# Shaping a minibinder for a bacterial DUF4287 protein

A tryptophan sits on a helix of our target, a bacterial DUF4287 domain-containing protein, offering its broad ring to a 63-residue minibinder. The site extends from this helical face onto a set of strands.

Target sequence: MTGRDDTGPGRSGEGVRPGTGRDRAEWFTVLDAWGAAGRPYREIADWLTGEHGLSTWWAQKLIVEYEQARGVREAGVRPGGTFTVTASKTVGVPVERLFQAFVDDSLRGRWLPGISVQERTVTHGRTARFDWDDGATRVNVGFAATGEGKSQVSVEHERLPDQQAAEDRKAFWRERLAALKALLEGEQR

Starting binder: GVAEILAFFAGREDYFRRRFGPDFSDNVADIVADNEDGSDEELFRSLFFFFNFFFRRYFYDDD

Computed backbone of the complex, before any changes:
């Protein structure tokens, strides 16, 4: 059993996973005994990856299945009362072009005019994290090549103060990412 | 493959909406729509990367 899908969905996904040594029912018993149902998602994920050696994908899949079997605990509201929104777009350009559209000040200004950002951390061609505008909110960006000359960006904007701000920012990012797609694909001509 | 990943998300739409809000489900729908003209492998990669991106926040502290 080989290939880049070792951590992906669709593997033997029924209740037995290669490399775990337990089936789904056994994992649910382990999680029940540990008291997983009363713990935050992150704590369960850290425990499964750290104490039981699961990959990130298998741990996340197991938590999803476990929570579904035992009951949903929380909506997507972050601790501390702040809001987060995410937006994604597929663009017909190589991932390097999509990455540069965020980190190159001049190119970014063409589709995000009037917005300043401060880079916090950047992993070339994969992630970029910014303090947004006045620094009150943060933007985390992930990049991936998805095919020949085709790539995806996902933007996460966090620390938004209320639901209205989150709704406005979600609409903003969806519209701005559509503009970015048009810009970059237009330059391919 | 793609059918399995789509079934995973679609069969759990109510769970994802309740657990992570409509934001997660909206992204899955947007990715599917953006990739309707692409190959199944491109759609799979897109959903896989988005899933990993979204859930990595639950494994890492802010820095």
């Amino acid at each position: 059993m080989t290939g880049r899908d070792d951590t992906g969905p669709g593997r033997s996904g029924e209740g037995v996973r290669p490399g775990t040594g337990r089936d789904r029912a056994e994992w649910f018993t382990v999680l029940d005994a540990w008291g997983a149902a009363g713990r935050p998602y992150r704590e369960i994920a850290d425990w499964l990856t750290g104490e039981h050696g699961l990959s990130t994908w298998w741990a996340q899949k197991l938590i999803v299945e476990y929570e579904q079997a035992r009951g949903v605990r929380e909506a997507g509201v972050r601790p501390g009362g702040t809001f987060t929104v995410t937006a994604s777009k597929t663009v017909g350009v190589p991932v390097e072009r999509l990455f540069q559209a965020f980190v190159d000040d001049s190119l970014r200004g063409r589709w995000l005019p009037g917005i300043s950002v401060q880079e916090r951390t950047v992993t070339h061609g994969r992630t970029a994290r910014f303090d947004w505008d006045d620094g009150a909110t943060r933007v985390n960006v992930g990049f991936a090549a998805t095919g020949e000359g085709k790539s995806q960006v996902s933007v996460e904007h966090e620390r938004l103060p209320d639901q209205q701000a989150a709704e406005d920012r979600k609409a903003f990012w969806r519209e701005r990412l559509a503009a970015l797609k048009a810009l970059l694909e237009g330059e391919q001509r | 493959g793609v059918a399995e990943i789509l079934a995973f998300f679609a069969g759990r739409e109510d769970y994802f909406r309740r657990r992570f809000g409509p934001d997660f489900s909206d992204n899955v729908a947007d990715i599917v729509a953006d990739n309707e003209d692409g190959s199944d492998e491109e759609l799979f990669r897109s959903l896989f990367f988005f899933f990993n991106f979204f859930f990595r926040r639950y494994f890492y502290d802010d820095d």

The binder's first helix lies against target Val64, its second follows the strand bearing target Thr86, and its third reaches both the sheet and that tryptophan, Trp57. All structures and binding effects here are model predictions, and experiments might show something different.

Each design modifies the parent, the best binder so far. Residues belong to the binder unless marked as the target's.

1. A colleague thinks D26E/N27D binds more poorly than the parent; do the predictions agree? Result: no, predicted binding is comparable. In helix 2, Asp27 gains a salt bridge to target Lys170 but gives up asparagine's hydrogen bonds to target Ser88, while Glu26 only grazes the lysine. Gains and losses may cancel, and the parent stays.

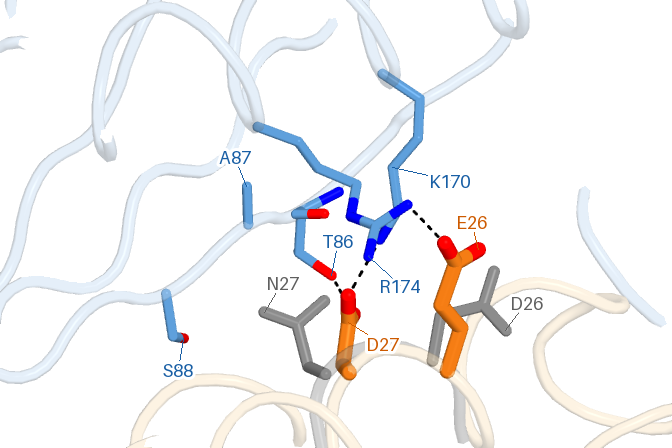
N27D and D26E near target Thr86, Ser88 and Lys170, with old side chains gray, new ones orange and target residues blue. Only one of the repeated predictions is pictured each time, with dashes for its possible hydrogen bonds; the text follows the consensus of the predictions, so the two can differ.

2. If we swap in E42N/R57Y, does the binder hold on any differently? Result: yes, its predicted hold is far weaker. Helix 3 loses the salt bridges from Glu42 to target Lys150 and from Arg57 to target Glu156. Tyr57 rests against target Arg129 and Asn140 in a shifted pose, apparently a poor exchange for paired charges.

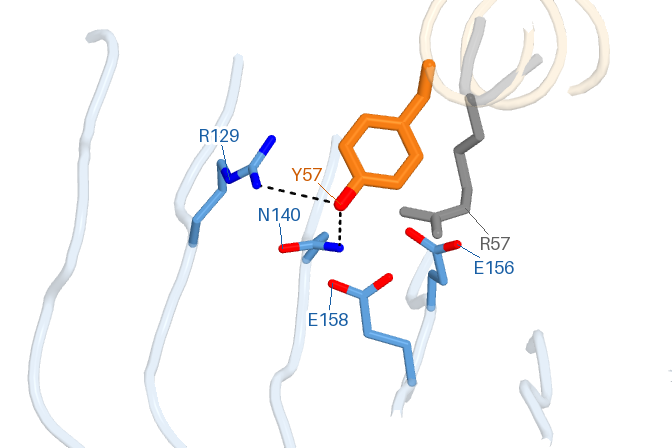
R57Y near target Arg129, Asn140 and Glu156, with the old binder overlaid on the new pose.

3. How does D23Q/F53Y/F55Q affect the thermodynamic favourability of binding? Result: predicted favourability goes down. Gln23, in the loop before helix 2, loses the hydrogen bonds to target Thr86. Tyr53 covers less of the sheet than phenylalanine did, and Gln55 leaves target Tyr41 to hydrogen-bond with target Thr56. The binder moves, and any of these changes could be responsible.

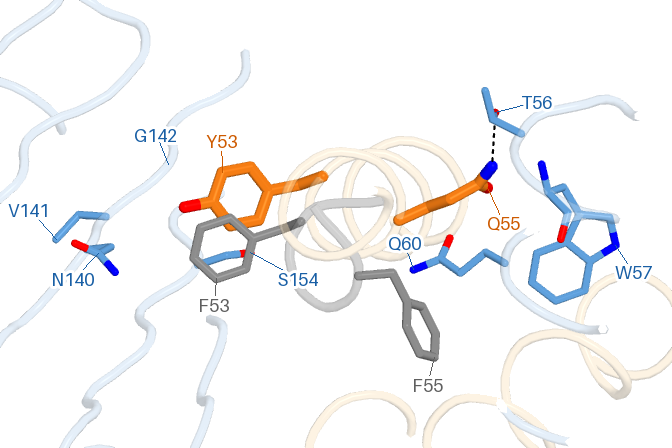
F53Y and F55Q with target Thr56, Trp57, Gln60, Gly142 and Ser154.

4. Is S46A/N52Q/Y58R a poorer binder than the parent, as my colleague suspects? Result: no, modelled binding is about the same. In helix 3, Arg58 trades tyrosine's packing against target Tyr41 for a salt bridge to target Glu156, perhaps offset by repulsion from target Arg78. As the pose shifts, Ala46's backbone hydrogen-bonds to target Gln152, while Gln52 finds no lasting partner. None is kept.

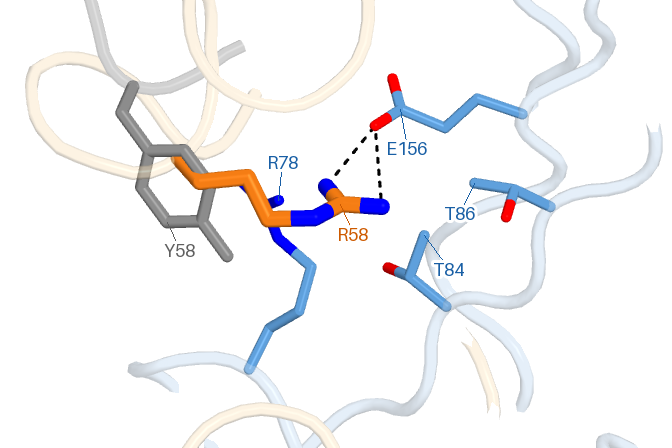
Y58R near target Arg78 and Glu156, with the old binder overlaid on the new pose.

5. Does swapping in R19I/F53S change the binder's grip? Result: yes, it is predicted to loosen. Ile19 in helix 1 touches target Val64 but cannot replace arginine's salt bridge to target Glu67. Little Ser53 gives up the ring's broad contact around target Gly142 and Ser154. Either loss could explain the decline.

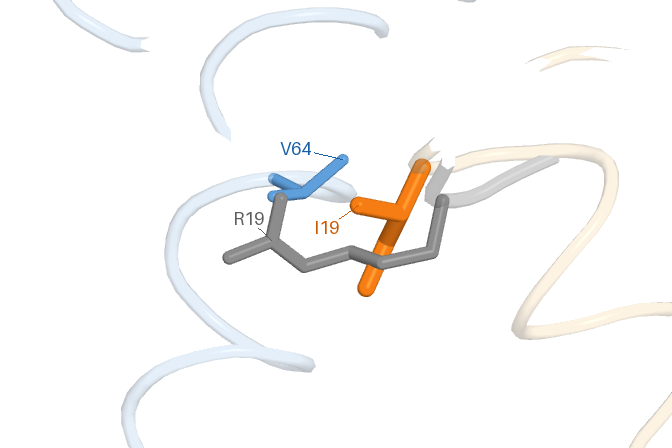
R19I beside target Val64, with the old binder overlaid on the new pose.

6. What does D23S/F50Y do to the favourability of binding? Result: the computed favourability falls. Ser23 still hydrogen-bonds to the backbone of target Thr86 but lacks the charge to pair with target Lys170. Tyr50 in helix 3 adds a hydrogen bond to that threonine, seemingly too little compensation as the binder shifts and Phe53 loses some sheet contact.

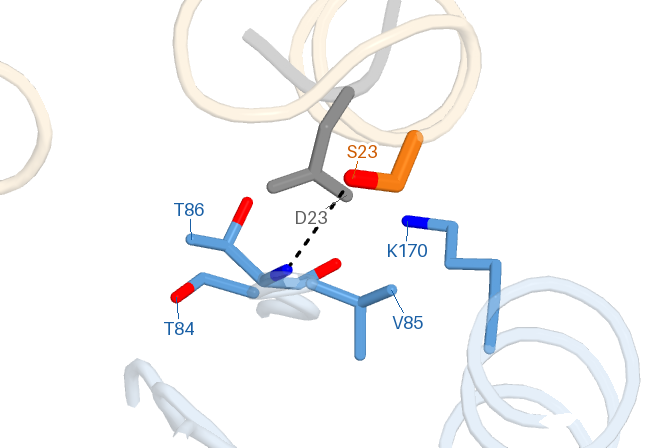
D23S with target Val85, Thr86 and Lys170.

7. My colleague expects D26E/F48H to bind more poorly; is that so? Result: no, it is predicted to bind more strongly, and becomes the parent. The longer Glu26 forms a salt bridge with target Lys170, while His48 in helix 3 stays against target Trp57 and leaves target Gly8. Elsewhere, Arg12 pairs with target Glu65. D26E brought no gain alongside N27D in design 1, so neither substitution earns sole credit.

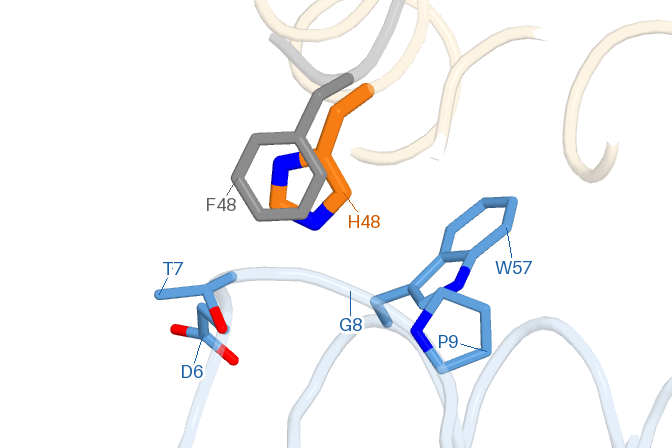
F48H with target Gly8 and Trp57.

8. With R45N/N52S swapped in, does the binder hold on differently? Result: not really, the prediction is much as before. In helix 3, Asn45 reproduces arginine's packing and hydrogen bond at target Thr146, suggesting that the charge is dispensable. Ser52 gains a hydrogen bond to target Gln60, while Arg19 loses its bond to target Tyr41. The parent stays.

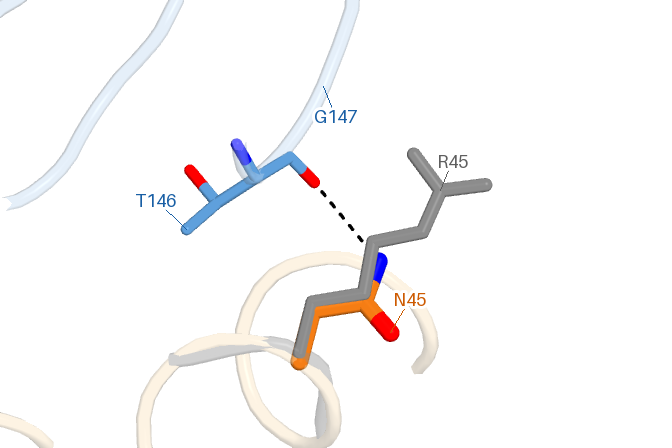
R45N beside target Thr146 and Gly147.

9. How is the favourability of binding affected by E4R/I5A? Result: it is predicted to drop. In helix 1, Ile5 leans on target Trp57, and the shorter alanine loses that hydrophobic contact. Glu4 only brushed the target, and Arg4 makes no stable contact. Lost packing is a plausible cause, though the charge reversal may contribute.

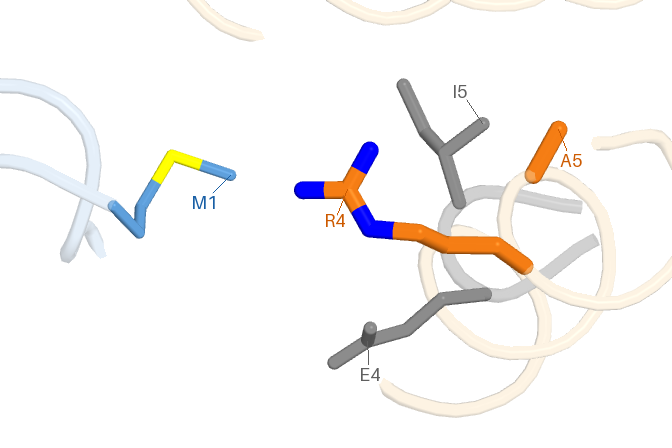
E4R and I5A with target Met1, the old binder overlaid on the new pose.

10. Does R45N/N52S/Y58R weaken binding, as my colleague supposes? Result: no, predicted binding is stronger, and all three substitutions carry forward. Arg58 leaves target Tyr41 and Arg78 for the strands, where it meets target Thr84, hydrogen-bonds to target Thr86 and pairs with target Glu156. The other two substitutions were neutral in design 8, which points to Y58R. Its benefit seems to depend on context: in design 4 it sat near a like charge and brought no net gain.

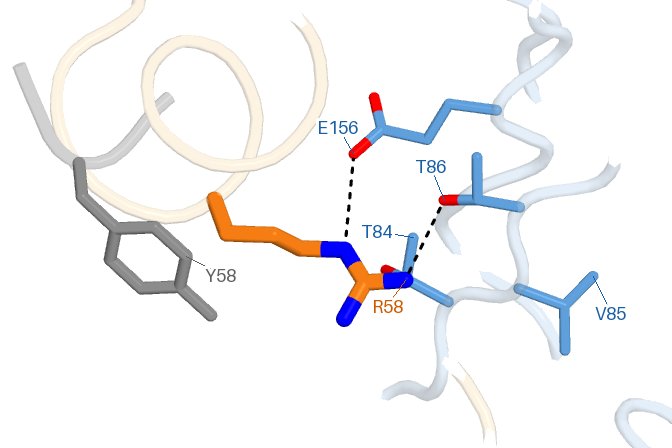
Y58R with target Thr84, Thr86 and Glu156, the old binder overlaid on the new pose.

11. If we introduce F44K/F55Q, does the hold change? Result: yes, the modelled hold is far weaker. Phe55 lies against target Gln60, Ile63 and Val64, a largely nonpolar patch that glutamine fails to engage. Helix 1 also loses packing as the binder moves. Position 44 in helix 3 has no consistent target contact with either side chain, though lysine could disturb the binder's own fold.

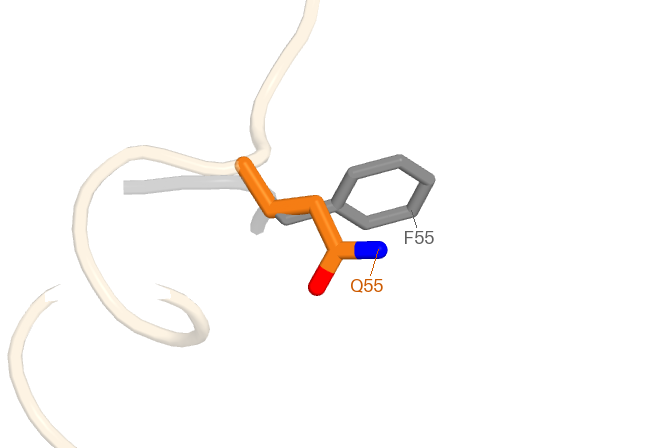
F55Q with the old binder overlaid on the new pose and no target residue near enough to draw.

12. How does binding favourability respond to E4D/R18P/F49H? Result: it falls steeply in the prediction. His49 in helix 3 keeps most of phenylalanine's sheet packing and adds hydrogen bonds to target Gln152 and Ser154, while Asp4 stays unengaged. Pro18 now meets target Lys61 and Val64, which Phe8 abandons. Proline lacks the backbone hydrogen a helix needs, so distortion of helix 1 is a reasonable suspect.

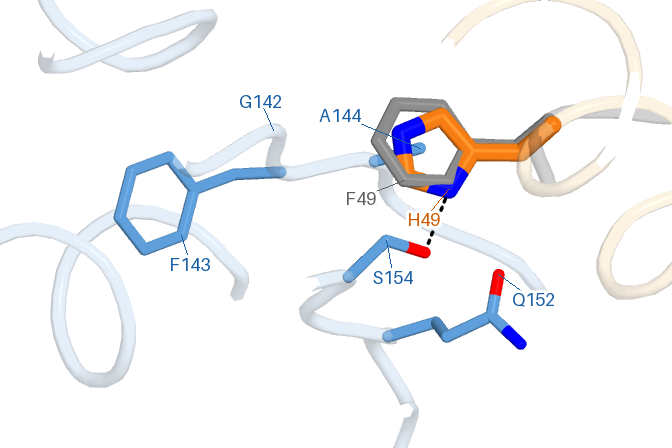
F49H with target Gly142, Phe143, Ala144, Gln152 and Ser154.

13. Would you share my colleague's view that R56N/Y60A binds more poorly? Result: yes, predicted binding is much weaker. Tyr60, in the tail, rests on target Arg42 and hydrogen-bonds to target Asp46, and alanine does neither. Arg56 only skimmed target Gln60, so the tyrosine looks the larger loss, although the pose also changes and helix 1 sheds contacts.

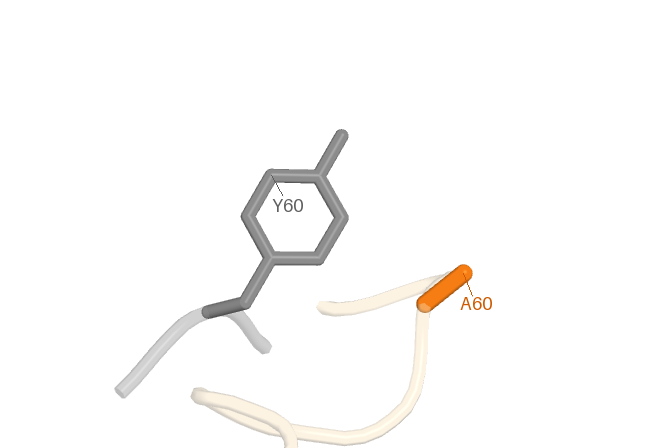
Y60A with the old binder overlaid on the new pose and no target residue within drawing range.

14. Does the binder hold on differently with R18I/N27I? Result: yes, it fares far worse in the prediction, which cannot settle on a reliable pose. In the parent, Asn27 hydrogen-bonds to the backbone of target Thr86 and Ser88, something an isoleucine side chain cannot do, while Arg18 has no regular partner. That suggests position 27, but there are no trustworthy new contacts to confirm it.

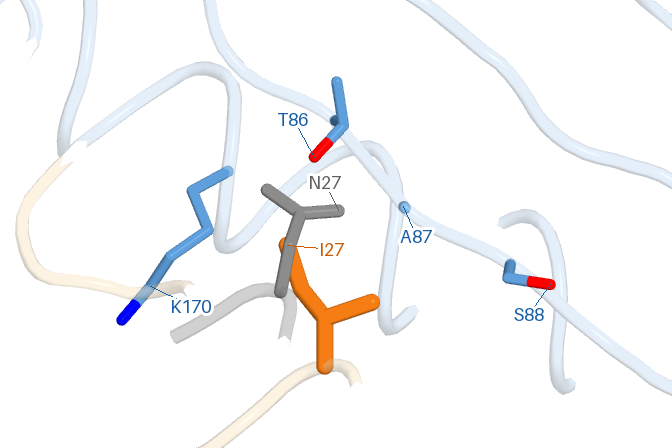
N27I with target Thr86, Ala87, Ser88 and Lys170.

15. What happens to the favourability of binding with F54I/D63W? Result: predicted favourability goes up, and this becomes the parent. The terminal Asp63 sat near a like charge, target Glu158, whereas Trp63 lies against target Thr127 and Arg129. Relieving repulsion while adding ring packing probably helps, though the substitutions are not tested apart. Ile54 in helix 3 touches target Thr86 more lightly than phenylalanine did, and Glu4 gains a salt bridge to target Lys61.

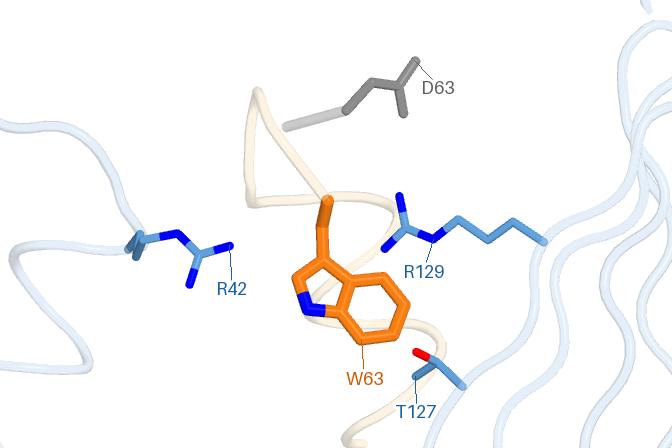
D63W with target Arg42, Thr127 and Arg129, the old binder overlaid on the new pose.

16. Is E42M/F53N/R57Q the poorer binder my colleague takes it for? Result: yes, predicted binding is far weaker. Met42 forfeits the salt bridge to target Lys150, and Gln57 replaces those to target Glu156 and Glu158 with hydrogen bonding to the latter. Asn53 finds polar partners but leaves target Val141, Gly142 and Ser154. The new bonds apparently cannot make up for the lost charges and ring.

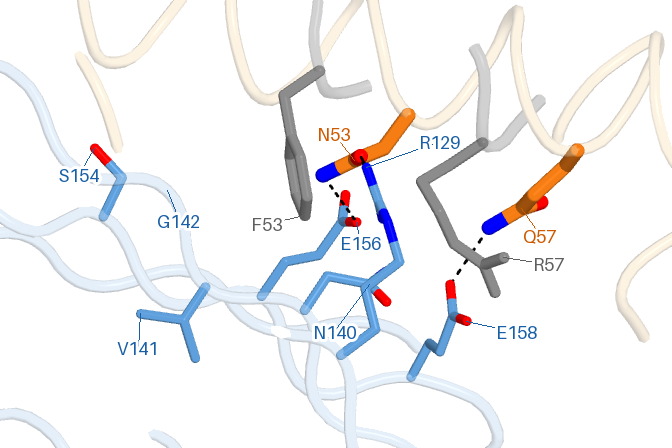
F53N and R57Q with target Arg129, Asn140, Glu156 and Glu158.

17. If we swap in F8L/E26D, is the grip any different? Result: yes, it is predicted to be much looser. Phe8 spans target Trp57, Lys61, Val64 and Glu65, while leucine, though hydrophobic, keeps none of these contacts. The shorter Asp26 loses glutamate's salt bridge, which in this parent goes to target Arg174. Reach may matter at both positions.

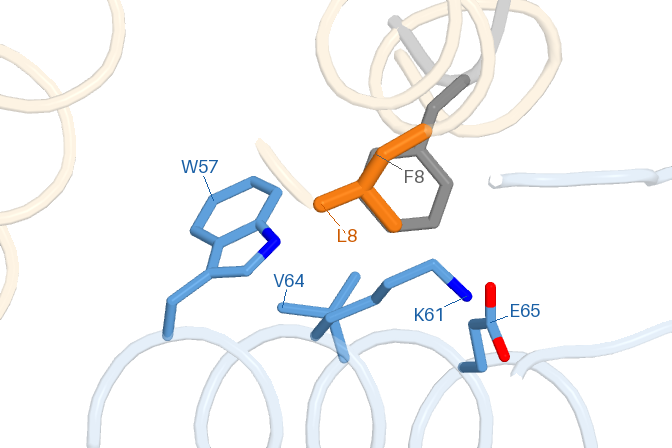
F8L with target Trp57, Lys61, Val64 and Glu65.

The best binder overall is design 15, carrying D26E/R45N/F48H/N52S/F54I/Y58R/D63W. It is predicted to bind far better than the start, with a confidently modelled interface.

Final binder: GVAEILAFFAGREDYFRRRFGPDFSENVADIVADNEDGSDEELFNSLHFFFSFIFRRRFYDDW

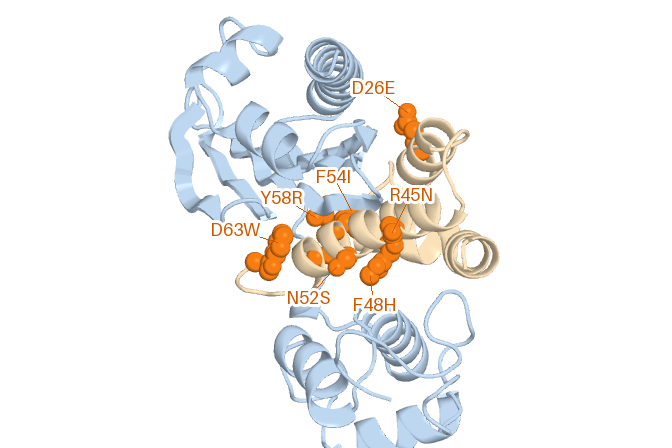
The final complex, with the target pale blue, the binder pale orange and side chains that differ from the start as orange spheres.

So what does this target want? On its helical face, the predictions favour substantial hydrophobic side chains: Ile5 and Phe8 against target Trp57, Phe55 against target Ile63 and Val64, and Tyr60 against target Arg42. On the sheet, they favour Phe53 over target Gly142 and a tryptophan at position 63 beside target Arg129.

Around this packing, they favour well-placed polar groups. Asp23 and Asn27 hydrogen-bond to the backbone of target Thr86. Glu26 reaches target Lys170 and Arg174, Glu42 pairs with target Lys150, Arg19 with target Glu67, and Arg57 and Arg58 with target Glu156.

Because substitutions come in groups, these individual roles are inferences. Still, the predictions argue against shrinking those hydrophobic anchors or making them polar, removing paired charges, placing proline in helix 1, or putting a nonpolar side chain where Asn27 meets the target's backbone.